# Charge and shape at an antibody interface with a DUF424 protein

A surface crowded with charges poses a hard problem in recognition. Each charged group must give up some water to meet a partner, and where acids and bases lie close together, a side chain that attracts one may repel its neighbor. Such a site, on an archaeal DUF424 domain-containing protein, is the target of the antibody Fv examined here. Every complex described is a computer model, and every binding outcome is a prediction drawn from it.

Target sequence: MPAPSPKWRRMDHKGFSVRTAAFQGRVLVNICDEELVGKVVEEGKLKVHLSKEFYSGEVVEKGEALRLIRTCSVVNLAGERSVSLAVENEIGTPEAIREIEDVPFLMIYKFSG

Starting Fv: VH: QVQLQQSDAELVKPGASVKISCKASGYNFTNIKQHWVKQKPEQGLEWIGYIKPETDKTKYNEKFKGKATLTADKSSSTAYMQLNSLTSEDSAVYFCKMRAIAYWGQGTTLTVSS VL: DIVMTQSQKFMSTSLGNRVSVTCKASQNVGSHLAWFQQKPGQSPKTLIYSADERKSGVPDRFTGSGSGTDFTLTINNVQSEDLAEYFCQQYNKKPHTFGGGTKLEIK

The predicted pose of the binder on its target:
Amino acid sequence: MPAPSPKWRRMDHKGFSVRTAAFQGRVLVNICDEELVGKVVEEGKLKVHLSKEFYSGEVVEKGEALRLIRTCSVVNLAGERSVSLAVENEIGTPEAIREIEDVPFLMIYKFSG
Amino acid sequence: QVQLQQSDAELVKPGASVKISCKASGYNFTNIKQHWVKQKPEQGLEWIGYIKPETDKTKYNEKFKGKATLTADKSSSTAYMQLNSLTSEDSAVYFCKMRAIAYWGQGTTLTVSS
Amino acid sequence: DIVMTQSQKFMSTSLGNRVSVTCKASQNVGSHLAWFQQKPGQSPKTLIYSADERKSGVPDRFTGSGSGTDFTLTINNVQSEDLAEYFCQQYNKKPHTFGGGTKLEIK
Repeated sequence: MPAPSPKWRRMDHKGFSVRTAAFQGRVLVNICDEELVGKVVEEGKLKVHLSKEFYSGEVVEKGEALRLIRTCSVVNLAGERSVSLAVENEIGTPEAIREIEDVPFLMIYKFSG
Repeated sequence: QVQLQQSDAELVKPGASVKISCKASGYNFTNIKQHWVKQKPEQGLEWIGYIKPETDKTKYNEKFKGKATLTADKSSSTAYMQLNSLTSEDSAVYFCKMRAIAYWGQGTTLTVSS
Repeated sequence: DIVMTQSQKFMSTSLGNRVSVTCKASQNVGSHLAWFQQKPGQSPKTLIYSADERKSGVPDRFTGSGSGTDFTLTINNVQSEDLAEYFCQQYNKKPHTFGGGTKLEIK
């Protein structure tokens, strides 16, 4: 079996799991770092399932994830890469970030007329 | 902008205690772990531990249990690290940082000298 | 504790060259690996997180690669402002641990 060249290249570019939904005439998107899908995080009273049923969807590259963050009315972000993508592009506010077991979460609501 | 502003450098005698502060702004201080790191000149970095201000939950590197005490004041968005029973081995620059990897304070130099 | 090893303590290079700083973990840390730059007299700055994600504002000539136990920070087209010490850190398991650092000199 030939050694995949370059397999380290595949690891250079982890994707984002995205799932969209309609709610009250608006587009809602859940974006989760691909490597977190299937995990459960809990701390104190909080327990969050990053389950395939709610977070699994199409795996997209950073550019498409950012486009969805910019355009969707409600954006739910889970994971360091997803949250950083929004905050470092000045979408959402760092003051809304919450950590559960070292996983940051951010919910962004956009009010548009 | 996320900012972490630490207290000024300290010069203290062996056996004393010191309390270093880290004032946070630009993020949810209450719901984000505040970490502390020690750096000795020309040496490596050592993780001391964290506090989560919401719950006052702490986690310490075993090496620093008994040496460091982490506290937080939610009303002022300020984390504190107290270092006890100081020796010359405690002379270092101490950093606070928001989350494990994100933002660093400017550092507080501690000099323990007789 | 997970030991992080940067086998090269010092490196010297010329402007425009490419250098690679390596970091090896004693246990699998997945992609929970960060790279920091520290210039003399300054606090560390995050360059790379999640092994290969550049933090905003970091020039694209900095790239991270690797997973598991073997990680590399590559600096392409080295600039004079890259004179610094570079540290890796694992944050997969507590206590979080740092590599010993690699000092980059630019001729």

The prefixes H: and L: mark the antibody's heavy and light chains, each numbered sequentially, and unprefixed residues belong to the target. Each step mutates the working design, the best found so far, and is compared with it.

## CDR-H1 and CDR-L2

The predicted effect of the first step, H:p.Lys33His + L:p.Lys55Arg, is stronger binding. In CDR-H1, H:Lys33 forms a salt bridge with Asp102 and a backbone hydrogen bond to Glu99. Histidine gives up the bridge but keeps the backbone bond, hydrogen-bonds to Glu43, Glu99 and the Glu101 main chain, and rests against Glu99 and Glu101. In CDR-L2, the bridge from L:Lys55 to Glu88 dwindles to a glancing contact with arginine. The compact, polar ring may suit this acidic cluster, though neither mutation is tested alone. Both enter the working design.

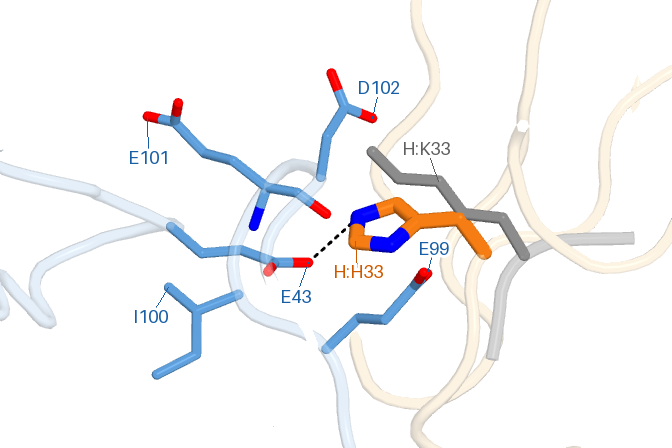
H:p.Lys33His near Glu43, Glu99, Glu101 and Asp102, with the old side chain gray, the new one orange and target residues blue. Dashes in these pictures mark polar contacts in a single prediction; the description keeps to bonds found in a majority of the models.

## The CDR3 loops and the light-chain framework

The H:p.Arg99Leu + L:p.Lys94Tyr variant, set against the working design, is predicted to be a weaker binder. In CDR-H3, H:Arg99 pairs with Glu80 and Glu99, whereas leucine offers only nonpolar contact with Ile97 and Glu99. In CDR-L3, tyrosine replaces the salt bridge to Asp102 with a hydrogen bond and packing. Removing positive charge from both loops plausibly costs more than new bridges elsewhere repay, and the pair is dropped.

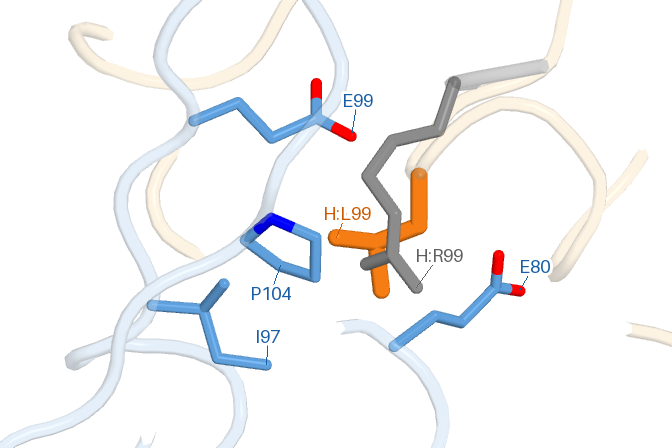
H:p.Arg99Leu with Glu80, Ile97, Glu99 and Pro104.

Were the binder to take on H:p.Ile101Val + L:p.Tyr49Lys, the expected result would be a loss of binding. H:Ile101 of CDR-H3 leans on Glu80, and the shorter valine finds no steady contact. The framework residue L:Tyr49 lies along a target helix, touching Glu80 and Arg81 and hydrogen-bonding to Ser84. Lysine keeps that bond and bridges to Glu80 and Glu88, but leaves Arg81. The new ion pairs may not make up for the lost packing, and neither mutation is kept.

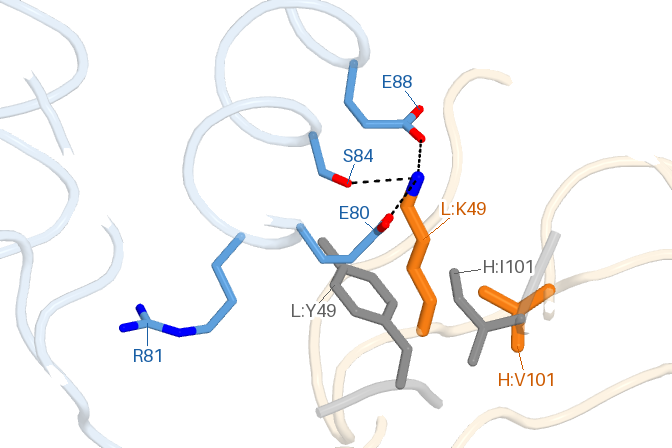
L:p.Tyr49Lys and H:p.Ile101Val with Glu80, Arg81, Ser84 and Glu88.

With H:p.Ile101Arg + L:p.Tyr49Arg, binding is expected to weaken. L:Arg49 behaves as lysine does, pairing with Glu80 and Glu88 while losing the tyrosine's contact with Arg81. H:Arg101, despite its length, loses the isoleucine's hold on Glu80 and settles on nothing else. Added positive charge is apparently not enough here, and the working design stands.

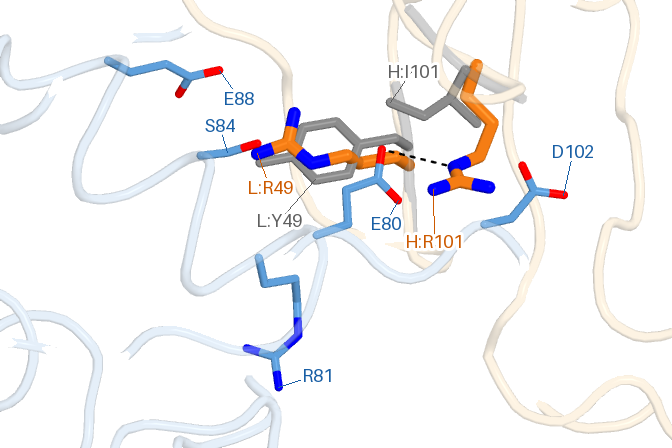
L:p.Tyr49Arg and H:p.Ile101Arg with Glu80, Arg81, Ser84, Glu88 and Asp102.

## The heavy-chain loops

The H:p.Lys52Phe variant is a stronger predicted binder than the working design. In CDR-H2, H:Lys52 bridges to Glu43 and hydrogen-bonds to the Glu99 backbone, but also sits near the like charge of Arg98. Phenylalanine simply lies against Glu43. The gain comes despite the lost polar bonds and the loss of the bridge from H:Glu54 to Arg98. A neutral ring probably relieves repulsion and costs less to strip of water. The mutation is carried forward.

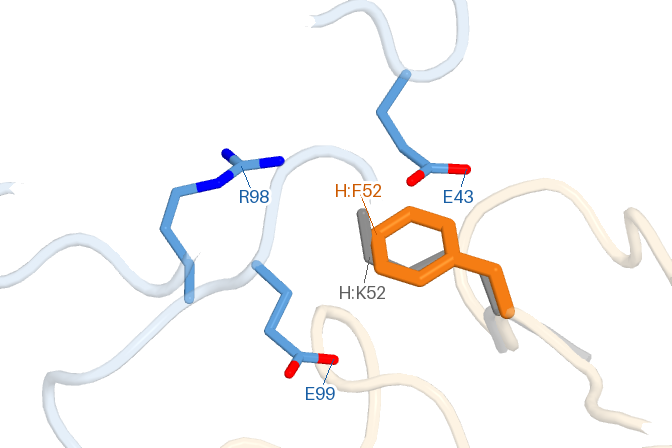
H:p.Lys52Phe with Glu43, Arg98 and Glu99.

Adopting H:p.His33Lys + H:p.Arg99Leu would leave predicted binding about the same. Lysine bridges to Glu43 and keeps the backbone bonds, but loses the histidine's packing against Glu101. Leucine again trades the bridges to Glu80 and Glu99 for contact with Ile97 and Glu99. Meanwhile H:Glu54 pairs with Arg98, L:Glu53 pairs with Arg81, and L:Tyr91 bonds to Glu80, which may compensate. H:Arg99 is thus replaceable in this setting, but the pair brings no advantage and is not kept.

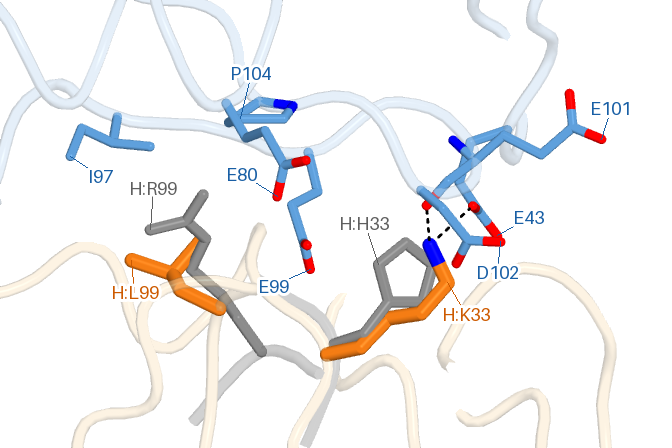
H:p.His33Lys and H:p.Arg99Leu with Glu43, Glu80, Ile97, Glu99, Glu101 and Asp102.

The computed effect of H:p.Arg99Asn + H:p.Ile101Val is weaker binding. Asparagine loses the arginine's salt bridges and its contact with Pro104, and only grazes Glu99. Valine scarcely reaches Glu80, which isoleucine presses against. L:Tyr91 engages Glu80, but shortening both CDR-H3 side chains seems to leave too little contact. The working design is unchanged.

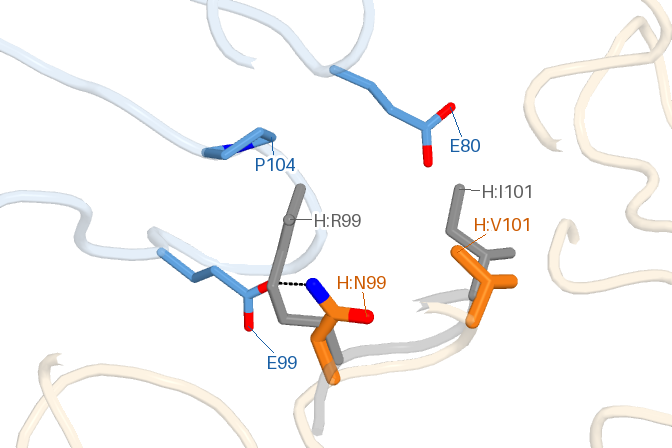
H:p.Arg99Asn and H:p.Ile101Val with Glu80, Glu99 and Pro104.

Compared with the working design, H:p.Phe52Trp + L:p.Ser31Arg is predicted to bind far more weakly. Tryptophan keeps the contact with Glu43 and extends to Leu46, while neighboring H:His33 loses its hold on Glu101. In CDR-L1, serine lies against Lys14, and arginine brings a like charge to that contact. Either the bulkier ring or the repulsion could be responsible, and both mutations are discarded.

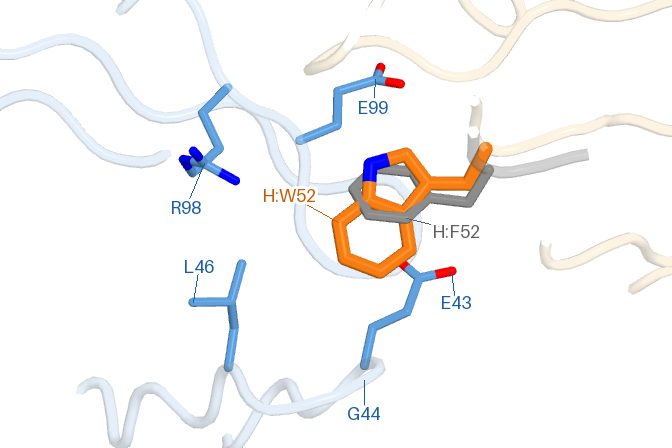
H:p.Phe52Trp with Glu43, Gly44, Leu46, Arg98 and Glu99.

Were the binder to carry H:p.Phe52Tyr, the models suggest no real change in binding. Tyrosine covers Glu43 as phenylalanine does and adds a hydrogen bond to the Glu99 backbone. Arg98 regains its bridge with H:Glu54 but loses a bond from H:Asn31. The shared ring appears to matter more than the hydroxyl, and phenylalanine stays.

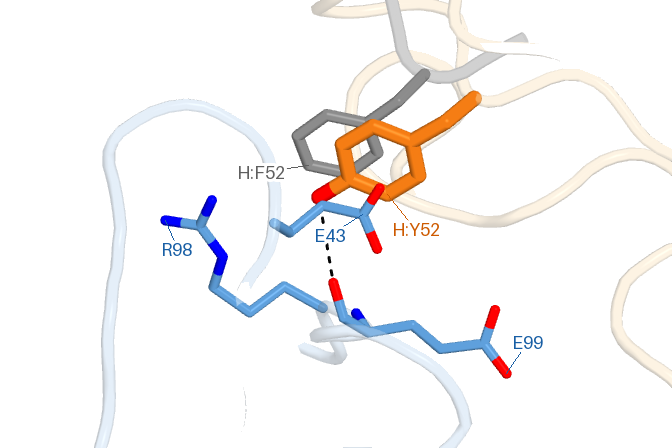
H:p.Phe52Tyr with Glu43, Arg98 and Glu99.

## Around the Glu80 and Pro94 helices

H:p.Tyr27Phe + L:p.Tyr49Thr is expected to make binding neither stronger nor weaker. Either ring at H:27, in CDR-H1, only brushes Pro94 and Glu95. Threonine gives up the tyrosine's broad contact with Glu80, Arg81 and Ser84, retaining just a slight touch on Glu80. New contacts from CDR-H3 to Glu99 and Asp102 may offset this. A ring at L:49 therefore looks dispensable, but both tyrosines remain.

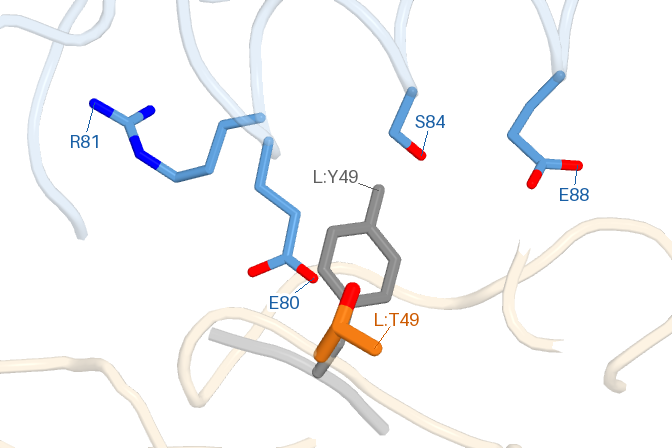
L:p.Tyr49Thr with Glu80, Arg81, Ser84 and Glu88.

The L:p.Tyr49Glu variant is modeled as a weaker binder than the working design. Glutamate loses the tyrosine's packing along the helix and places a carboxylate beside Glu80. The bridge from L:Lys94 to Asp102 also disappears. Since threonine sheds similar packing without evident cost, repulsion is the likelier cause. Tyrosine is retained.

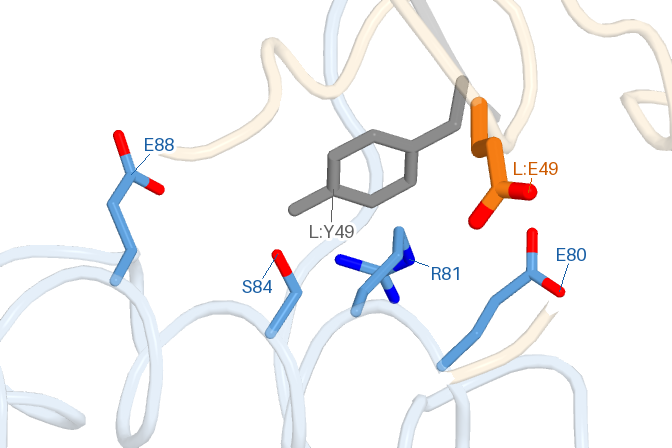
L:p.Tyr49Glu with Glu80, Arg81, Ser84 and Glu88.

## Along the Ile97 to Asp102 segment

Introducing H:p.His33Lys + H:p.Phe52His would bring a large predicted loss of binding. Lysine replaces the histidine's side-chain hydrogen bonds and Glu101 packing with bridges to Glu43 and Asp102. H:His52 touches Glu43 as phenylalanine does. The contacts do not explain so large a drop. H:Lys33 is tolerated alongside H:Leu99, which casts suspicion on the more polar ring at H:52 or on the combination. Neither mutation is kept.

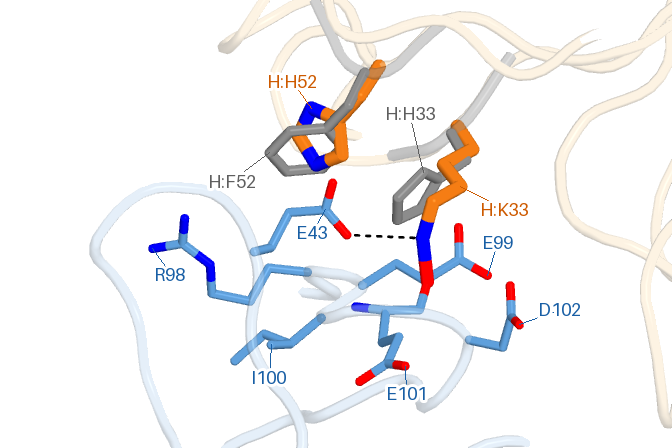
H:p.His33Lys and H:p.Phe52His with Glu43, Arg98, Glu99, Glu101 and Asp102.

The expected effect of H:p.Ile32Val is essentially unchanged binding. Both branched side chains nestle against Ile97, Arg98 and Glu99, so the extra carbon of isoleucine seems to add little at this CDR-H1 position. The working design keeps isoleucine.

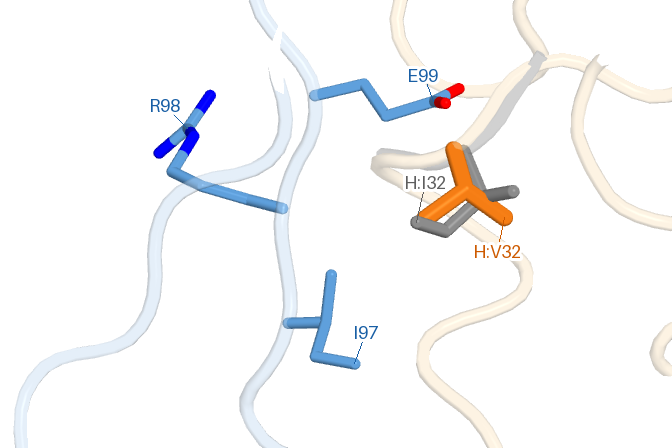
H:p.Ile32Val with Ile97, Arg98 and Glu99.

The H:p.Asn31Lys + H:p.Ile101Leu variant is predicted to bind more strongly than the working design. In CDR-H1, lysine preserves the asparagine's packing against Arg98 and its main-chain bond with Glu99, but exchanges a hydrogen bond to Arg98 for a close like charge. Leucine leaves Glu80, the isoleucine's partner, and settles among Val87, Pro94 and Ile97. Covering this hydrophobic patch is the more plausible source of the gain, although the mutations are not separated. Both are carried forward.

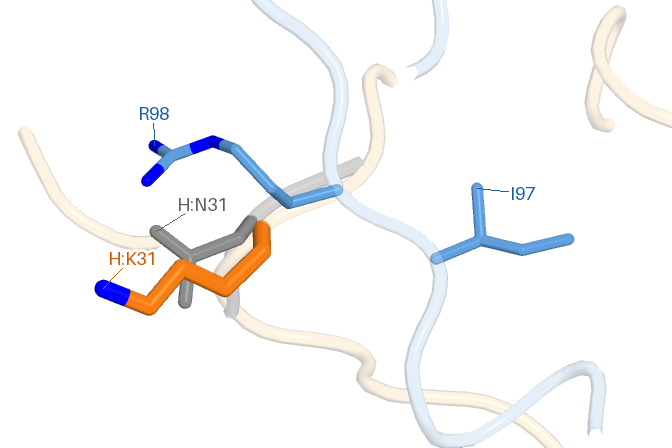
H:p.Asn31Lys with Ile97 and Arg98.

## CDR-L2 and Glu88

Were the binder to take on L:p.Arg55Tyr, predicted binding would fall sharply. In the working design, L:Arg55 now forms a salt bridge with Glu88, which tyrosine hardly reaches. H:Val2 and H:Tyr27 also lose contact with Pro94, so the positive charge may help seat the wider interface. Arginine stays.

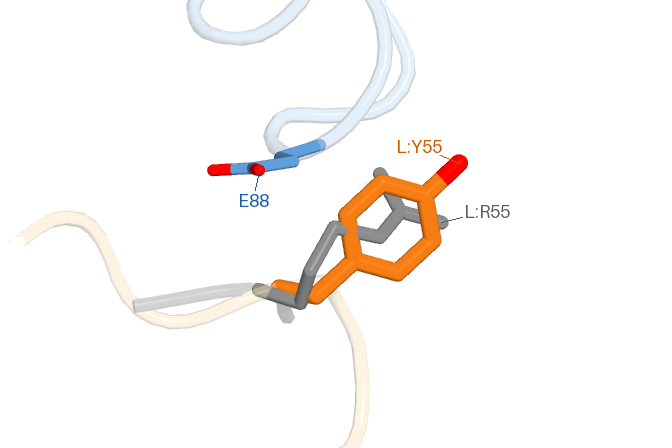
L:p.Arg55Tyr with Glu88.

## The interface as a whole

The best design overall carries H:p.Asn31Lys + H:p.Lys33His + H:p.Lys52Phe + H:p.Ile101Leu + L:p.Lys55Arg. It is predicted to bind far better than the starting Fv, and its interface is modeled with confidence.

Final Fv: VH: QVQLQQSDAELVKPGASVKISCKASGYNFTKIHQHWVKQKPEQGLEWIGYIFPETDKTKYNEKFKGKATLTADKSSSTAYMQLNSLTSEDSAVYFCKMRALAYWGQGTTLTVSS VL: DIVMTQSQKFMSTSLGNRVSVTCKASQNVGSHLAWFQQKPGQSPKTLIYSADERRSGVPDRFTGSGSGTDFTLTINNVQSEDLAEYFCQQYNKKPHTFGGGTKLEIK

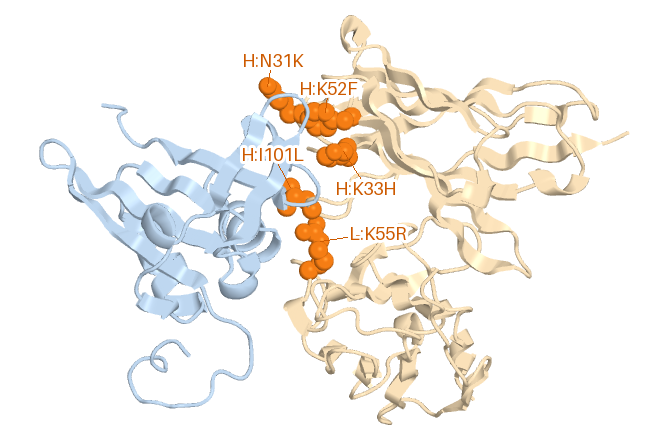
The final complex, with the target pale blue, the binder pale orange and the side chains that differ from the start shown as orange spheres.

The predictions favor a binder that follows the target's Ile97 to Asp102 segment with CDR-H1, using backbone bonds from H:31 and H:33 to Glu99 and isoleucine or valine at H:32. Beside Glu43 they favor phenylalanine or tyrosine at H:52 over lysine. Histidine at H:33 and leucine at H:101, the latter covering Val87, Pro94 and Ile97, also appear well suited, though each arrives with a second mutation.

Positive charge is favored at particular places, most clearly L:55 opposite Glu88. H:Arg99 at Glu80 and L:Lys94 at Asp102 are worth keeping, since predicted binding weakens when both go. At L:49 the models favor a neutral residue and disfavor glutamate. On the weaker evidence of paired mutations, they also argue against lysine or arginine at L:49, valine or arginine at H:101, tryptophan or histidine at H:52, and arginine at L:31 beside Lys14. Extra salt bridges are no assurance of better predicted binding on this surface, where a well-fitted neutral side chain can do more.